# Designing an antibody Fv against an Imperialibacter PIN domain protein

The target is a PIN domain-containing nucleotide-binding protein from an unclassified Imperialibacter: MKIIVDTNIVFSGILNSSGNIGRLLIHSKGILEFYSSEYLLVEIESHFPKLLKLTDLGSDELSELIATVTRDITFLSDSFCQNLL

The starting Fv, numbered sequentially along each chain: VH: EVQLQESGPSLVKPSQTLSLTCSVTGDPVTSGKWSWIRKFPGNKLEYMGYIHSDGRTVYHPSLKSRISITRDTSKNQYYLQLNSVTTEDTATYYCARSERGYWGQGTSVTVSS VL: DIVLTQSPATLSVTPGDSVSLSCRASQSIDDALHWYQQKSHESPRLLIKYATERFSGIPSRFSGSGSGTDFTLSINSVETEDFGMYFCQQPGWLSITFGGGTKLEIK

Backbone model:
């Protein structure tokens, strides 16, 4: 099953990786196929300082968490996303 | 205590590939993120990229087309490859876990014909 | 990308002086800023994490302040071993940047 995820869903997973959304993003390989826009990467980057503060993690640990939450997400170009809609 | 040591050539010709090794003791190279950082003549620092605990890599956008960071977990080493070098790649190269305060001694690389 | 602008480029002082080094970010980075020292022929040395947290083993004469876009490294009563380069650095996920540096030199 293919699912499109946005910034709010991914940030919810980062801020609470043991919550329902976090577990879904992390543990659904082979069951769900996640897709998002490449702009999500820009959004995560621009909010990295805030995410450090909100998670109370070090930079190494937050980078690892982001990698874990996003590893099964396929990122699509904006023109490809616009053509699908 | 974590220790890092860079090794590789001190002279590379333009258009060649620069290959450096970081030898690590004290922690496995699979435990966090392991970085390459360089210092140019003129004392400017550039964070080149890192390899994550699961083997995924993150690269500085300006280097993305020609950089590769890899590792060998059995040797506890990680590597920098920088393709198509120019004289502008002349720098001192560091391997580091910079937020943990661990740096190699640095290795000076000159790109010259 | 976040640009870090350090000023002044060079700061000449006498041992015993107290000094402040500035780092300005091109956009708010909250408290996500680190300070490093690098002396000639040495690797960088981590001084301050997250704007204000002194790293283990760093003398109390070093302190950091600021948040958002304006950050300061203060050295109270400079010692002869403190001369060298000082860099600010913002930790990022995909883009991690250093400031241009401030040279602290003997007057």

Every structure here comes from a prediction model, and every effect reflects that model's assessment of the interface, not a measurement.

## The hydrophobic patch and the helix around target Ser63

Heavy-chain His52 rests against target Ser63 and Ala67, while light-chain Pro91 grazes target Phe48, Leu52 and Ser59. True or false: heavy-chain H52E + light-chain P91L makes the Fv a weaker binder?

False; predicted binding barely shifts, and the starting design remains the incumbent, the best so far. Light-chain Leu91 settles against target Leu52, but heavy-chain Glu52 only skims the target. Heavy-chain Lys33 loses its hydrogen bonds to target Ser59 and Ser63, and heavy-chain Arg97 its salt bridge to target Asp60. Gains and losses may cancel.

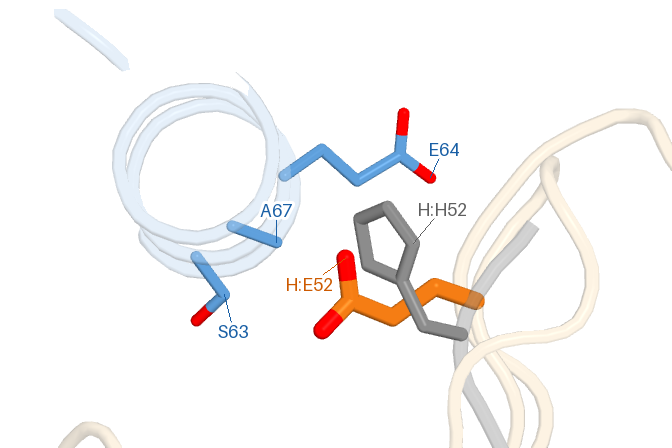
Heavy-chain H52E beside target Ser63, Glu64 and Ala67, with the old side chain gray, the new one orange and target residues blue. Here and below, any dashes link polar atoms that lie close in one sampled model; the text follows the consensus of the predictions, so the two can differ.

Light-chain Trp93 lies against target Leu41, Ile44, Phe48, Ser63 and Ile66, and its backbone hydrogen-bonds to target Glu45. Light-chain Pro91 makes only glancing contact. Is there any binding benefit from light-chain P91A + W93F?

None. The pair is a predicted liability. The model cannot place this design reliably, so no contacts explain the loss, and neither change can be blamed alone.

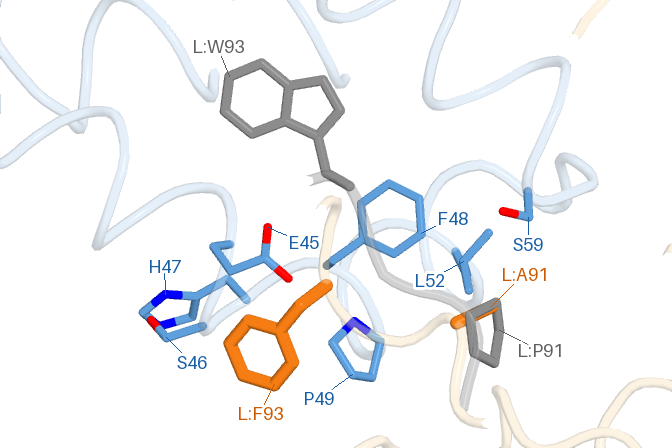
Light-chain P91A + W93F laid onto the incumbent's pose, near target Glu45, Phe48, Pro49 and Leu52.

Heavy-chain Lys33 forms a salt bridge with target Asp60 and hydrogen bonds with target Ser59 and Ser63. Light-chain Tyr50 hydrogen-bonds to the backbone of that same Ser59. Would heavy-chain K33N + light-chain Y50G hurt how the Fv sticks?

No, the model expects no real effect, and the incumbent stays. Heavy-chain Asn33 keeps the bond to target Ser63, while light-chain Gly50 makes no lasting contact. The lost interactions appear dispensable, perhaps because water can satisfy these polar groups instead.

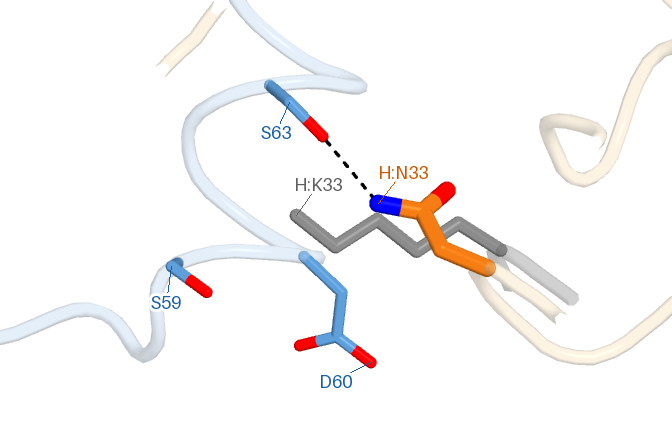
Heavy-chain K33N beside target Ser59, Asp60 and Ser63.

Light-chain W93K replaces the ring that covers target Leu41, Ile44, Phe48 and Ile66. True or false: this weakens binding?

True, it is predicted to become far weaker, and no dependable pose emerges. This patch is largely hydrophobic, and a slender, charged lysine probably covers it poorly while paying a price for leaving water.

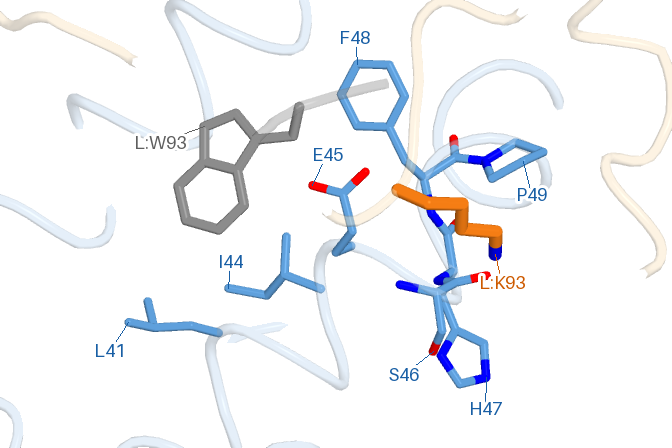
Light-chain W93K laid onto the incumbent's pose, near target Leu41, Ile44, Glu45 and Phe48.

## The surfaces around target Pro49 and Ala67

Light-chain Asp30 only brushes target Pro49 and Lys50, and light-chain Ser95 hydrogen-bonds through its backbone to target Glu45. Does light-chain D30Y + S95I bring any binding benefit?

Yes, a predicted benefit, and this design becomes the incumbent. Light-chain Tyr30 lies against target Pro49, Lys50 and Lys53, while light-chain Ile95 keeps the backbone bond and also leans on target Glu45. A proline ring and the carbon stems of charged side chains offer nonpolar surface, which the larger residues may cover better. Either change, or both, could be responsible.

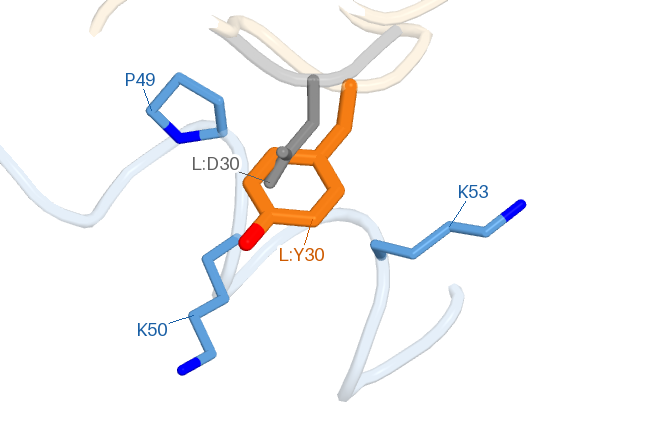
Light-chain D30Y beside target Pro49, Lys50 and Lys53.

Heavy-chain Arg56 rests on target Ala67 and hydrogen-bonds to its backbone. Light-chain Gly92 sits just within reach of target Glu45, Phe48 and Ser59. Would heavy-chain R56P + light-chain G92M hurt the Fv's grip?

Yes, it is predicted to hurt badly. Without a reliable pose, the cause is uncertain. Proline cannot donate arginine's hydrogen bond and may distort its loop, while methionine adds bulk where there may be room only for glycine.

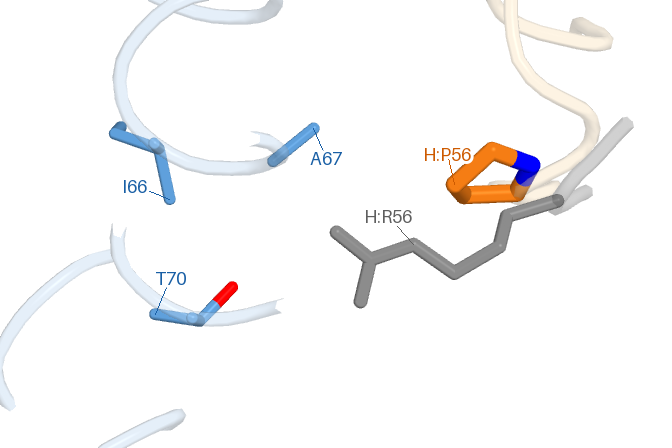
Heavy-chain R56P laid onto the incumbent's pose, near target Ile66, Ala67 and Thr70.

In the incumbent, heavy-chain His52 touches target Ser63 and Glu64. True or false: heavy-chain H52L makes the Fv a weaker binder?

False, it becomes a stronger binder in the prediction, and H52L joins the incumbent. The leucine touches the same residues. Around it, heavy-chain Lys33 gains a salt bridge to target Asp60 and heavy-chain Tyr50 meets target Ser63, though other contacts go, including heavy-chain Arg97's salt bridge to that aspartate. The contacts alone do not explain the gain, but a nonpolar side chain may fit this helix face more comfortably than histidine.

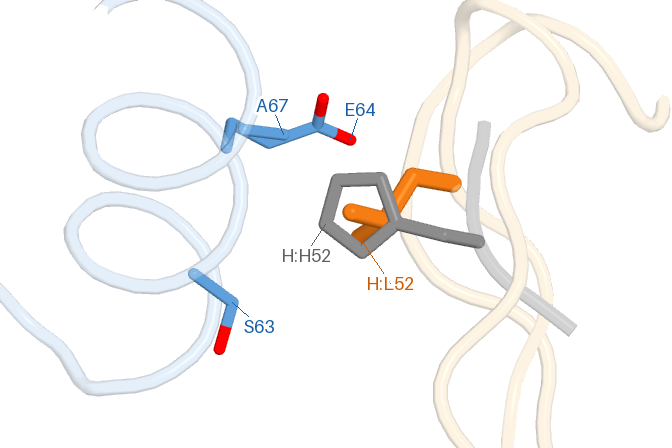
Heavy-chain H52L beside target Ser63, Glu64 and Ala67.

## The light-chain CDR-L1 and CDR-L3 loops

Light-chain Trp93 now covers target Leu41, Ile44, Phe48 and Ile66. Is there any binding benefit from light-chain W93F alone?

No benefit and no harm are predicted, so tryptophan stays. Phenylalanine gives up target Leu41 but reaches target Ile44, Phe48, Ser63 and Ile66, and its backbone hydrogen-bonds to target Glu45. A smaller aromatic ring seems sufficient. This suggests that the loss with light-chain P91A + W93F involves the alanine or the pairing, although the incumbent has since changed.

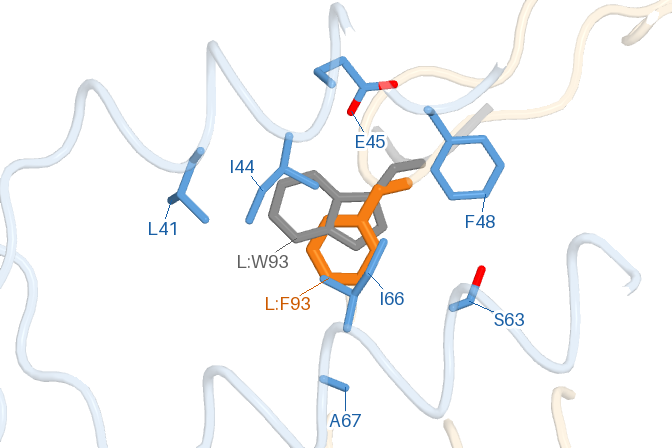
Light-chain W93F beside target Leu41, Ile44, Phe48 and Ile66.

Light-chain Tyr30 sits against target Pro49 and Lys50. Would light-chain Y30L hurt how the Fv holds on?

No, the prediction shows no real effect, and the incumbent stands. Leucine covers the same target residues, so this position apparently does not need tyrosine's ring or hydroxyl.

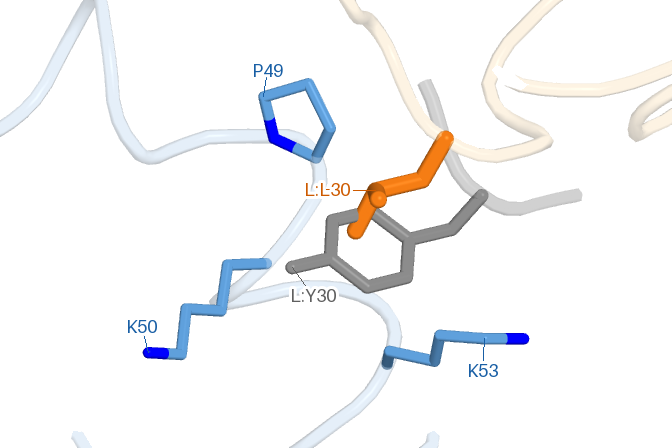
Light-chain Y30L beside target Pro49, Lys50 and Lys53.

Light-chain Ile29 touches target Pro49, while light-chain Ile95 meets target Glu45 through packing and a backbone hydrogen bond. True or false: light-chain I29V + I95R weakens binding?

False; modelled binding hardly moves, and neither change is kept. Both new residues preserve the old contacts. The arginine forms no salt bridge with target Glu45, a reminder that neighboring opposite charges need not pair.

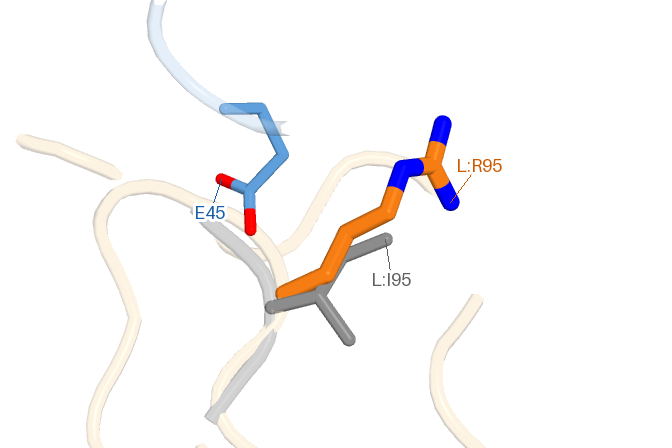
Light-chain I95R beside target Glu45.

Light-chain Tyr30 still rests on target Pro49 and Lys50, and light-chain Leu94 offers a backbone hydrogen bond to target Glu45. Does binding benefit from light-chain Y30I + L94I?

Yes, the model predicts a benefit, and both changes enter the incumbent. The isoleucines make the same contacts as their predecessors, and light-chain Ile95 actually loses its packing against target Glu45, so the contacts leave the gain unexplained. Isoleucine's branching near the backbone might steady one loop or both.

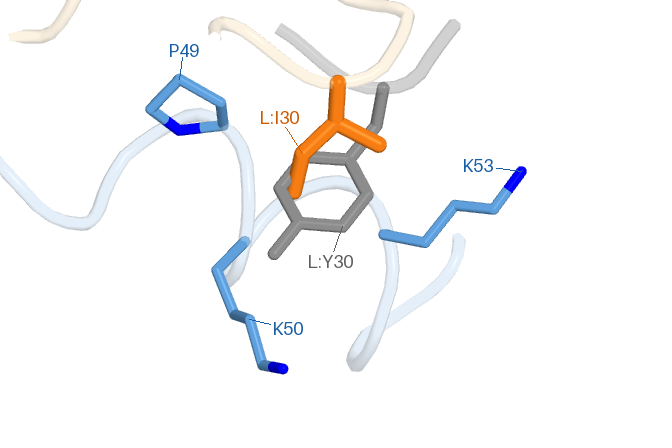
Light-chain Y30I beside target Pro49, Lys50 and Lys53.

## The acidic helix face and the neighboring CDR-L3

Heavy-chain Leu52 lies against target Ser63 and Glu64, and light-chain Gly92 grazes target Glu45, Phe48 and Ser63. Would heavy-chain L52E + light-chain G92A hurt binding?

Yes, a large loss is predicted, and the model finds no trustworthy placement. Glutamate may be repelled by target Glu64, yet it is tolerated in the earlier heavy-chain H52E + light-chain P91L design. That casts suspicion on even a methyl group at light-chain position 92, without isolating it.

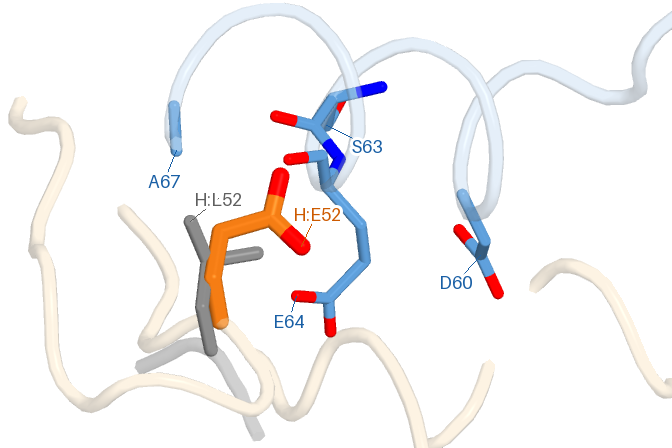
Heavy-chain L52E laid onto the incumbent's pose, near target Asp60, Ser63, Glu64 and Ala67.

Heavy-chain Lys33 pairs with target Asp60 and hydrogen-bonds to target Ser63. Light-chain Trp93 spans target Leu41, Ile44, Glu45, Phe48 and Ile66. True or false: heavy-chain K33H + light-chain W93K makes a weaker binder?

True, computed binding becomes far weaker, with no reliable pose to inspect. Light-chain W93K is very damaging alone in the starting design, so lysine on the hydrophobic patch probably suffices to explain this. The histidine's effect remains unknown.

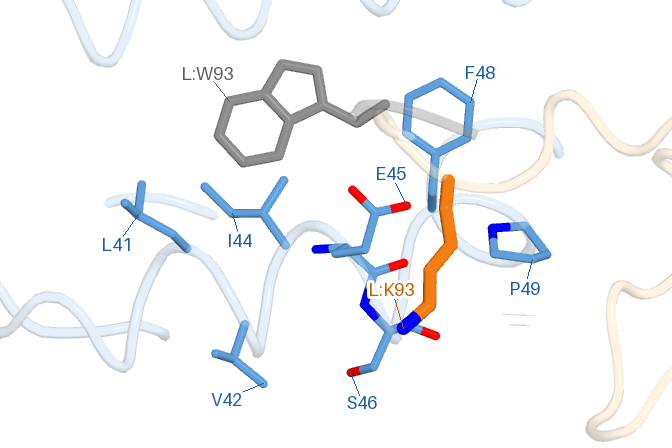
Light-chain W93K laid onto the incumbent's pose, near target Leu41, Ile44, Glu45 and Phe48.

Heavy-chain K33R replaces the same lysine, which contacts target Asp60 and Ser63. Does it offer any binding benefit?

Neither benefit nor harm is expected, and lysine stays. Arginine hydrogen-bonds to target Ser59 and Ser63 and rests against target Ser59 and Asp60, without the salt bridge. Lysine, asparagine and arginine all reach target Ser63, so that hydrogen bond may matter more here than charge pairing.

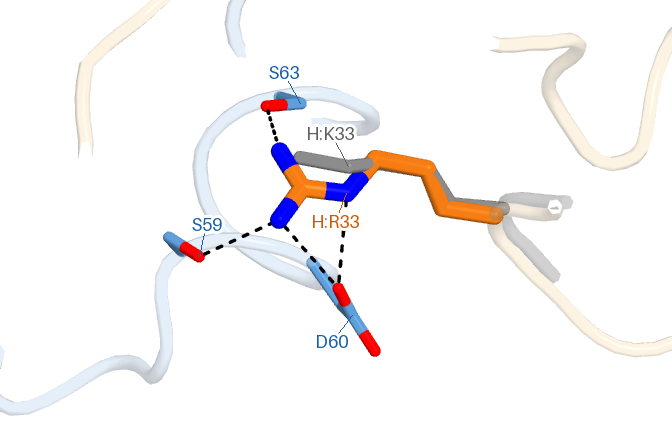
Heavy-chain K33R beside target Ser59, Asp60 and Ser63.

Heavy-chain Ser53 hydrogen-bonds to target Glu64 through both backbone and side chain, while light-chain Gly92 skims target Glu45, Phe48 and Ser63. Would heavy-chain S53D + light-chain G92L hurt how the Fv sticks?

Yes, it is predicted to hurt severely, and the model cannot settle on a pose. Aspartate puts a negative charge where a hydroxyl donates to target Glu64, and leucine may crowd the glycine's site. Either could account for the loss.

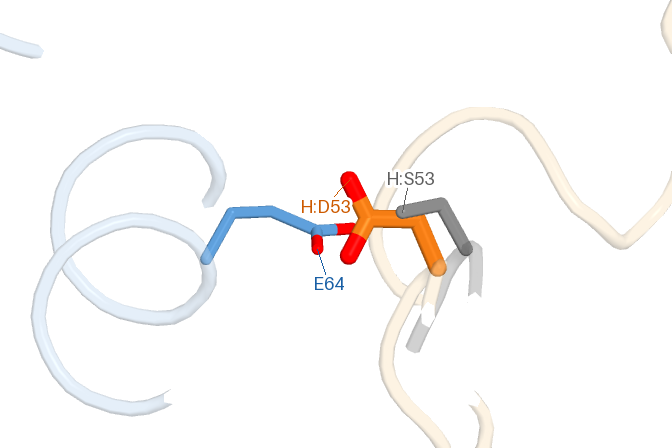
Heavy-chain S53D laid onto the incumbent's pose, near target Glu64.

## The whole interface

The best design carries heavy-chain H52L with light-chain D30I + L94I + S95I. Its interface is confidently modelled, and its predicted binding is far better than the starting Fv's.

Its sequence is: VH: EVQLQESGPSLVKPSQTLSLTCSVTGDPVTSGKWSWIRKFPGNKLEYMGYILSDGRTVYHPSLKSRISITRDTSKNQYYLQLNSVTTEDTATYYCARSERGYWGQGTSVTVSS VL: DIVLTQSPATLSVTPGDSVSLSCRASQSIIDALHWYQQKSHESPRLLIKYATERFSGIPSRFSGSGSGTDFTLSINSVETEDFGMYFCQQPGWIIITFGGGTKLEIK

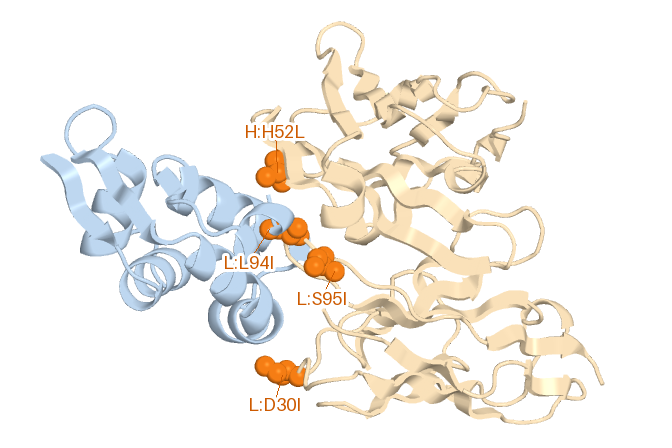
The final complex, with the target pale blue, the Fv pale orange and side chains that differ from the start as orange spheres.

The predictions favor an aromatic residue, tryptophan or phenylalanine, at light-chain position 93 over the hydrophobic patch around target Ile44, Phe48 and Ile66. They also favor a hydrophobic side chain at light-chain position 30, against target Pro49 and Lys50, and leucine at heavy-chain position 52, against target Ser63 and Glu64.

Polar contacts surround this packing. The backbone of light-chain positions 93 to 95 holds target Glu45, with isoleucines at 94 and 95 in the best design. Heavy-chain position 33 accepts several hydrogen-bond donors to target Ser63, while heavy-chain Ser53 and Arg56 engage target Glu64 and Ala67.

The clearest thing to avoid is lysine at light-chain position 93. The predictions also favor keeping light-chain Gly92, since every design that replaces it fares far worse, though always alongside another change. Those partners, heavy-chain R56P, L52E and S53D, remain suspect too, as does light-chain P91A.